# Antibody mutations against a ubiquitin Mut7-C domain-containing protein

A tyrosine sits in a loop just ahead of the leucine and glycines that end the target sequence, which comes from a Clostridiaceae ubiquitin Mut7-C domain-containing protein. Together with aromatic residues on the target's strands, it formed the site for a designed antibody Fv. All structures and binding effects here are model predictions, and experiments might show something different.

Target: MIKVNAKAFAMLSKYIETNKNFEILVEEGSTLRDVLNKLGLPEDEIFTCTINGENATLDDKVKDGDNVGFYPYLGGG

Starting Fv: VH: EVTLKESGPALVKPTQTLTLTCTFSGFSLDDDYNMVGWIRQPPGKALEWLANILVEDVKLYNPSLKNRLTISKDTSKNQVVLTMTNMDPVDTATYYCARIRTNAFDVWGQGTMVTVSS VL: DIQMTQSPSSLSASVGDRVTITCLASEDIRGYLAWYQQKPGKAPKLLIYAADTLQSGVPSRFSGSGSGTDYTLTISSLQPEDFATYYCQQMGTIVVTFGGGTKVEIK

A model of the two together, with the target as the first chain:
């Protein structure tokens, strides 16, 4: 298991019950999609995502201690 | 009231680096519902997107210009800065900054004309 | 990159005419499409976002429709102040693209 620090921005924050939830556990070799699914975030609302501040895709793998961000389409509100 | 204003040189020589500043008021880039982007328009031609900057300093670039563009922000000054290297006469255009809130540019600056000429 | 094919490139119309402008996206953009009006020497003005949502302060004679790859701007009864160039724009992906524009001229 590895630890990932996740944030969801704008209207996505409603799916993560706390804005202070910085750590989640996923299996080694997991992708951003696996993190997104564990957080219960709808894939079709994701505009872009990041690993450690750099643009990434949902197919990119995460490592222990990574900081990830999920950014929504803003017109869906 | 939301406003944006572009500032920078009106004339740039070929090969020089252009630096443009967007100064805005009425909103903050600390608000994760706001993004700012840059768009240009050569005289008599269509609009072309250059770059967007989001919360947490996330930067998105037009892939055809990626190697020439740098976008940054100073949230304390309500400013976004665009730098474009190796300017050429074909880069002559009006440059706009604009706010994004609806996956659309809802408020635009007045634009600044940049001419690239010897 | 998603290409936006806007048609027609220009049209002539009279006050009171119904005007229709189309944009075709090369890939599904799921309704993340905006329409802008631009008058000479001015910045563009947002008319419609999310394919069909009217921006605040825009007259109701403007409407948008479409889904997937096919999108339309309609002006139900053209007014003198509507002679301008119109652009569509997609942000269904992180790379933003605009249509080539449609110039609406007085007949």

Antibody residues are marked HC (heavy chain) or LC (light chain) and numbered sequentially along each chain. Each step was compared with the parent, the best design up to that point.

## CDR-H1 and the target's F9 and A10

Step 1 combined HC D32E with HC I100V and left predicted binding about the same. The longer glutamate did what aspartate had done, resting against target F9 and A10 and hydrogen bonding to the A10 backbone. In CDR-H3, the smaller valine gave up only a glancing contact with target L74. Neither mutation was kept.

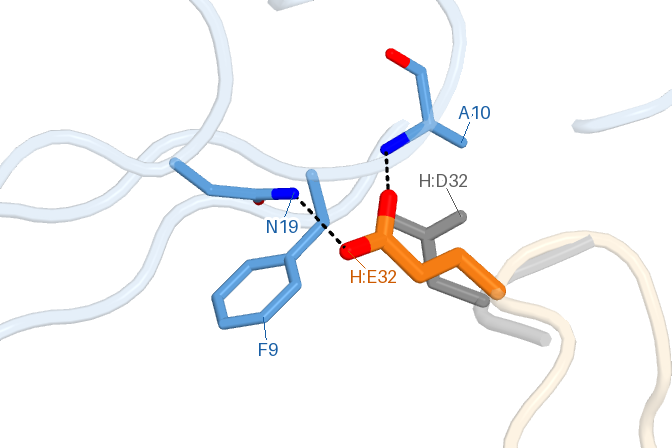
HC D32E beside target F9, A10 and N19, with the old side chain gray, the new one orange and target residues blue. Throughout, dashed lines are the polar contacts of just the one model drawn; the text goes by what most predictions agree on, which may be fewer bonds.

In step 2, HC D32Y and HC K59R made no appreciable difference to the modelled stability of the complex. The tyrosine stayed against target F9 and A10 and reached target N19, exchanging the A10 backbone hydrogen bond for one to N19. Its neighbor HC Y33 lost a bond to the target M11 backbone, so gains and losses may have cancelled. HC position 59 bonded to target N55 through its main chain, which arginine could supply as well as lysine. The parent stayed.

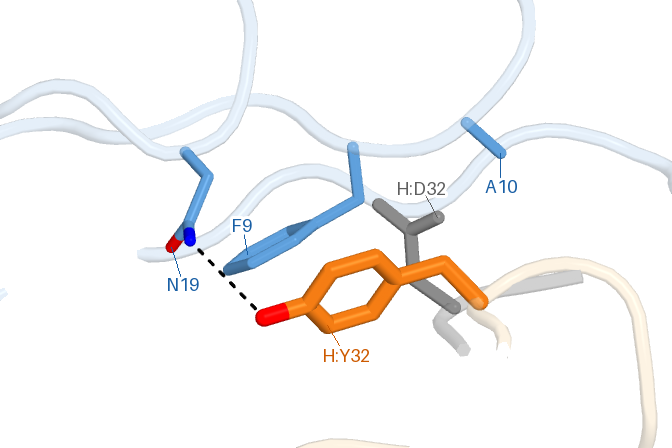
HC D32Y with target F9, A10 and N19.

## The light chain contacts and CDR-H1

Step 3, LC R30L with LC I94L, made the antibody far less likely to bind, by the model. In the parent, the CDR-L1 arginine lay against target Y73 and hydrogen bonded to both Y73 and the target D44 backbone, while the CDR-L3 isoleucine met target F47. A leucine side chain cannot form those bonds, but the variant could not be placed reliably, so no new contacts were available to explain the loss. The pair was dropped.

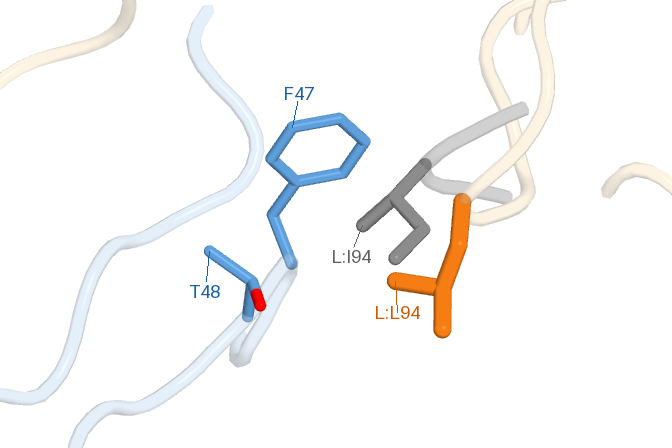
LC I94L laid onto the parent's pose, with target F47 and T48.

HC D32E alone, in step 4, was predicted to be about neutral and was not retained. Either acid contacted target F9 and A10 and bonded to the A10 backbone, suggesting room for an extra methylene. Read alongside step 1, this also implied that HC I100V mattered little in the starting design.

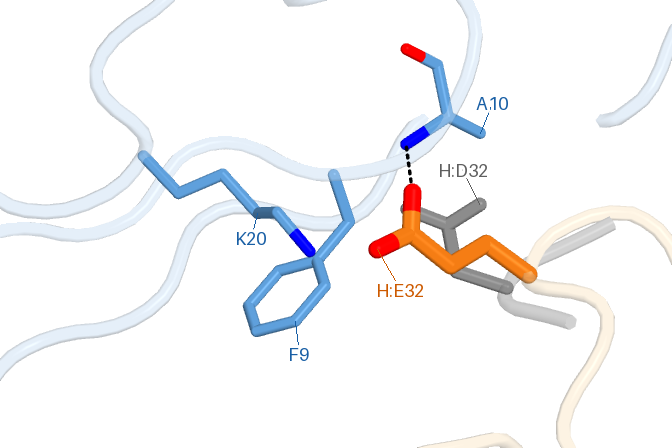
HC D32E near target F9, A10 and K20.

Step 5 introduced LC I94T, which was predicted to stabilize the complex. Both side chains lay against target F47, so the contacts did not explain the gain. Threonine keeps isoleucine's β-branch but is smaller and carries a hydroxyl, which might suit a partly exposed spot beside the ring. This variant became the parent.

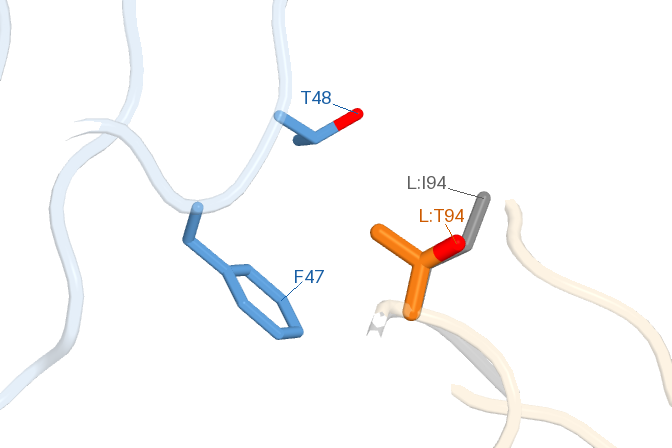
LC I94T beside target F47 and T48.

With LC R30L alone in step 6, the model found binding less likely. Leucine lost the hydrogen bonds to target Y73 and the target D44 backbone, and only grazed target Y73 and G77. Arginine's reach and hydrogen bond donors therefore seemed useful here, and its positive charge may also have suited the nearby aspartate. LC R30 was retained.

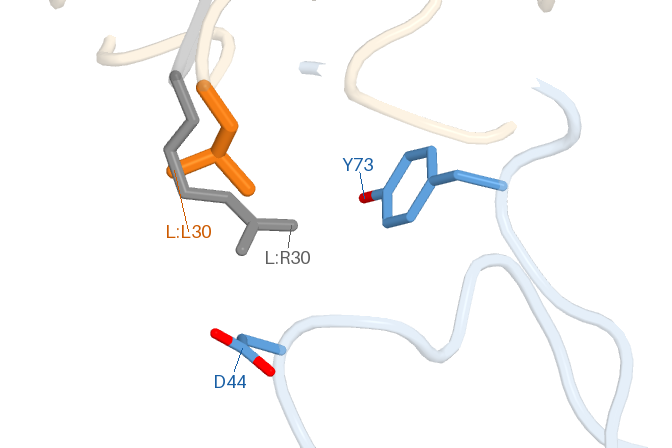
LC R30L with target D44 and Y73.

## The CDRs around target Y71 to L74

Step 7 paired HC V55F with HC N103Q and was predicted to stabilize the complex greatly. In CDR-H2, valine had contacted target F9 and Y71, whereas phenylalanine spread across target A10, Y71, P72 and L74. In CDR-H3, glutamine preserved asparagine's contact with target Y73 and its bond to the target L74 backbone, and now packed against L74 as well. HC Y33 lost its bond to the target M11 backbone. Fuller coverage of this largely nonpolar surface probably outweighed that loss, though neither mutation could be credited alone. Both were carried forward.

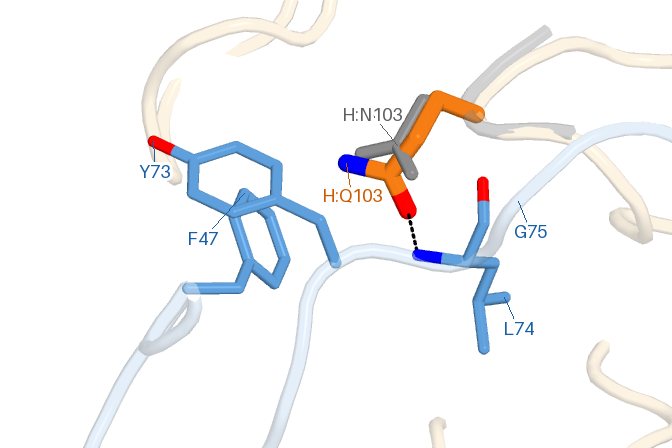
HC N103Q among target F47, Y73, L74 and G75.

HC L60P and HC Q103D, tried in step 8, left the design much less likely to bind, by the model. The parent's leucine had rested on target F47 and its glutamine on target Y73 and L74, but the variant gave no trustworthy pose for comparison. Proline may have distorted the CDR-H2 backbone, and aspartate may have put a charge where a neutral amide fitted. Both were discarded.

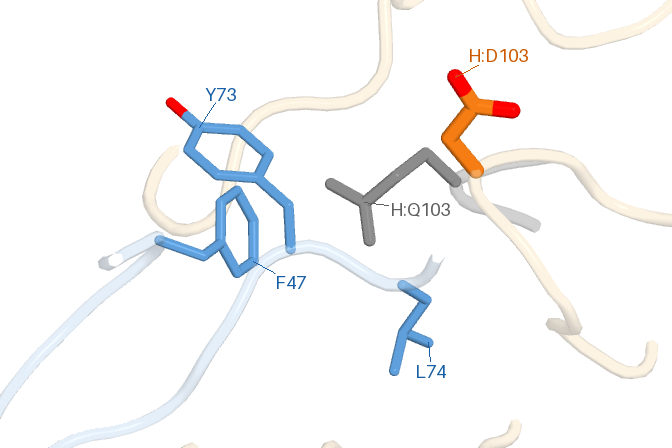
HC Q103D laid onto the parent's pose, with target F47, Y73 and L74.

For step 9, HC F55W with LC Y32E, the prediction was a large destabilization. Tryptophan kept target Y71, P72 and L74, left target A10, and reached target F9 and F47. Glutamate still touched target Y73, but replaced an aromatic partner with a carboxylate that is costly to shield from water. That cost, crowding by the indole, or both could have been responsible. Despite tryptophan's wider reach, the parent stood.

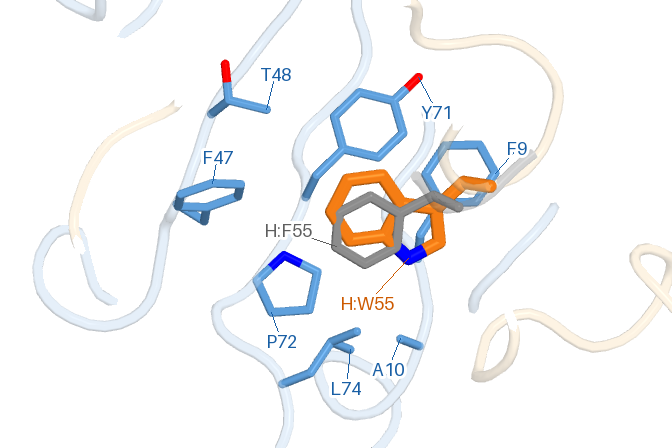
HC F55W with target F9, A10, F47, T48, Y71, P72 and L74.

Step 10, HC F55G, was predicted to destabilize the complex and was set aside. The ring's contacts with target A10, Y71, P72 and L74 disappeared, and glycine made no lasting contact of its own. HC T102 newly met target G75, apparently without making up the difference. This single mutation suggested that the ring contributed through packing, although glycine may also have loosened the loop.

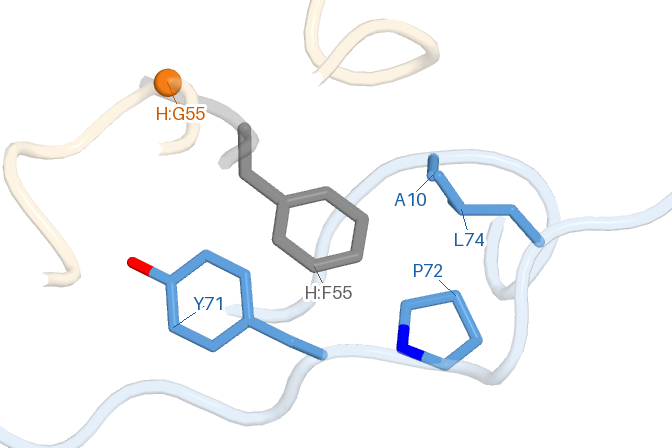
HC F55G near target A10, Y71, P72 and L74.

After HC M35I and HC Q103P in step 11, binding was far less likely, by the model. Isoleucine contacted target L74, as methionine had. Proline lay against target L74 and G75 but lost glutamine's contact with target Y73 and its bond to the L74 backbone. Losing that bond was a plausible cause, though proline's rigidity or isoleucine's branching could also have hurt. Neither was adopted.

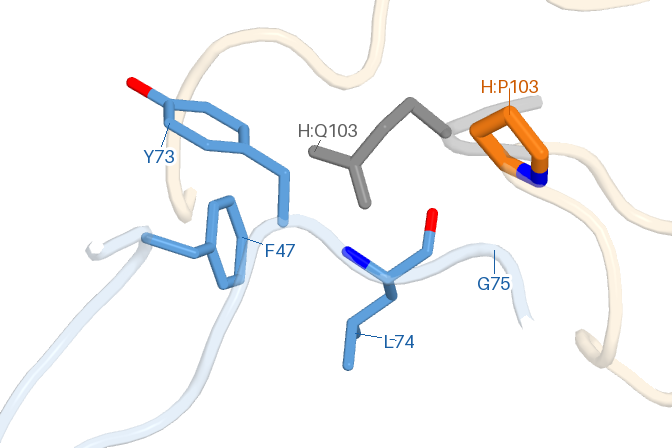
HC Q103P beside target F47, Y73, L74 and G75.

Step 12 joined HC Q103F to LC R30K, and the pair was predicted to destabilize the complex severely. Phenylalanine contacted target F47, Y73 and L74, and HC Y33 also reached L74, but the hydrogen bond to the L74 backbone was gone. Lysine merely brushed target D44 and Y73, where arginine had packed against D44 and bonded to its backbone. Added nonpolar contact and a conserved charge seemed poor substitutes for those bonds, and the parent remained.

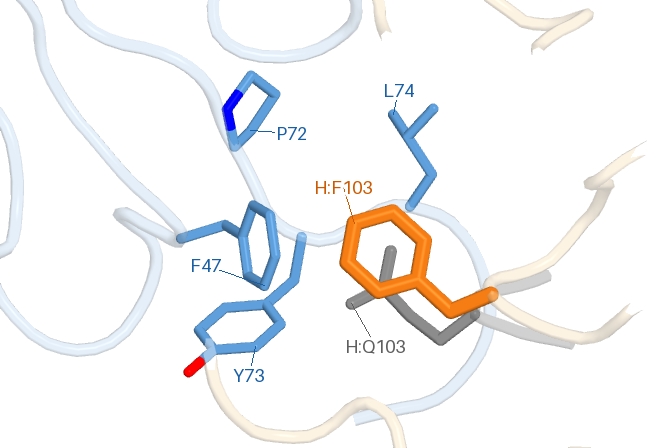
HC Q103F with target F47, P72, Y73 and L74.

## The target's F47 strand and terminal loop

In step 13, HC L60F and HC I100V made the antibody more likely to bind, by the model. Phenylalanine kept leucine's contact with target F47 and extended along the strand to T48, while valine, like isoleucine, only skimmed target L74. CDR-H1 contacts shifted too: HC Y33 left target M11, settled against target Y71 and P72, and bonded to the P72 backbone, while HC D32 stopped packing against target A10. The new ring or this rearrangement could have explained the gain, but HC L60F was never tested alone. Both mutations entered the parent.

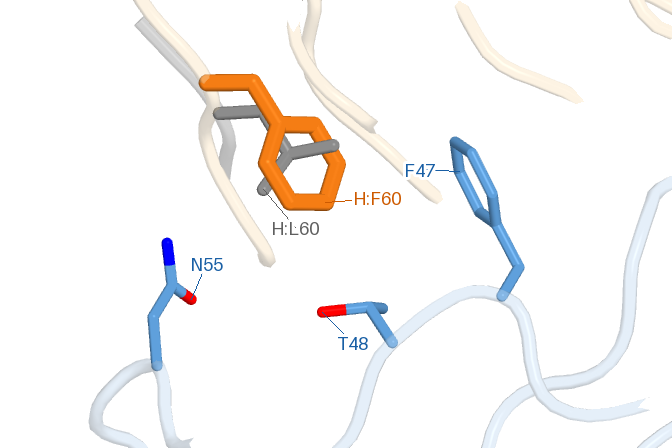
HC L60F beside target F47, T48 and N55.

HC R101T with LC G92L, in step 14, left predicted stability essentially unchanged. Arginine had lightly touched target L74 and G75, and threonine formed a main-chain hydrogen bond with the G75 backbone. Leucine preserved glycine's main-chain bond to target Y73 and added packing against it. The contacts did not explain why these additions brought no benefit, and neither mutation was kept.

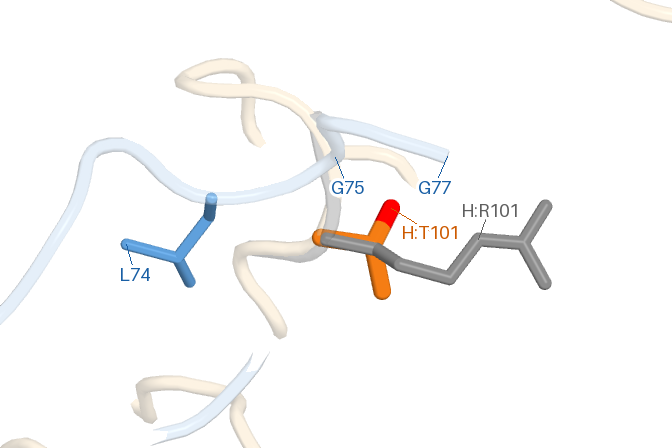
HC R101T near target L74, G75 and G77.

Step 15 made the reversions HC F55V and HC Q103N, which were predicted to destabilize the complex greatly. In this parent the phenylalanine contacted only target F9, and valine met both F9 and target Y71. Asparagine kept the contact with target Y73 and the bond to the target L74 backbone but no longer packed against L74. HC Y33 lost its hold on target Y71 and P72, while HC D32 returned to target F9 and A10. The larger pair thus appeared to matter partly through the positioning of CDR-H1, and it stayed.

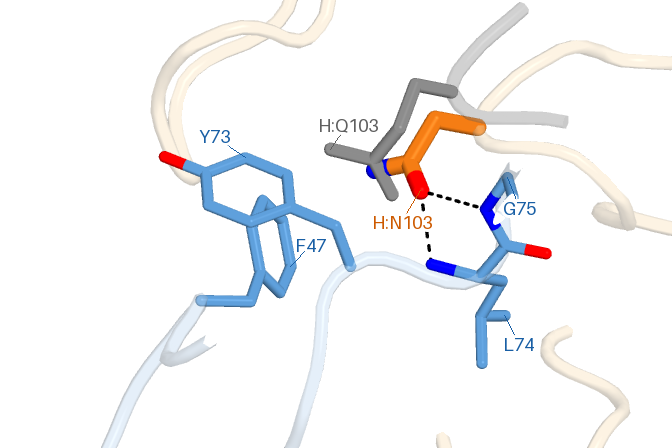
HC Q103N among target F47, Y73, L74 and G75.

## The whole interface

The best design came from step 13 and carried HC V55F, HC L60F, HC I100V, HC N103Q and LC I94T. By the model, it was far more likely to bind than the starting Fv, and its interface was predicted with confidence.

Final Fv: VH: EVTLKESGPALVKPTQTLTLTCTFSGFSLDDDYNMVGWIRQPPGKALEWLANILFEDVKFYNPSLKNRLTISKDTSKNQVVLTMTNMDPVDTATYYCARVRTQAFDVWGQGTMVTVSS VL: DIQMTQSPSSLSASVGDRVTITCLASEDIRGYLAWYQQKPGKAPKLLIYAADTLQSGVPSRFSGSGSGTDYTLTISSLQPEDFATYYCQQMGTTVVTFGGGTKVEIK

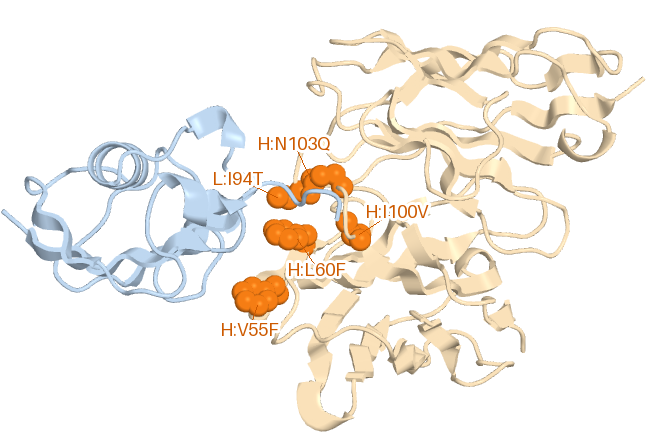
The final complex, with the target pale blue, the antibody pale orange and side chains that differ from the start as orange spheres.

The predictions favored covering the target's aromatic residues while hydrogen bonding to its backbone. In CDR-H2, that meant phenylalanine at HC 55, near target F9, and at HC 60, against target F47 and T48. Glutamine at HC 103 combined packing on target Y73 and L74 with a backbone bond, and HC Y33 did likewise at target P72. The support for HC F60 and HC Q103 came only from paired mutations. Single mutations favored arginine at LC 30, beside target D44 and Y73, and threonine over isoleucine at LC 94.

The predictions disfavored removing the side chain at HC 55 or putting leucine at LC 30. With less certainty about the individual causes, they also disfavored aspartate, proline or phenylalanine at HC 103, proline at HC 60, and tryptophan at HC 55 combined with an acid at LC 32. Extra bulk was favored where the bonds to the target D44 and L74 backbones survived, but even then, added contact did not always improve predicted binding.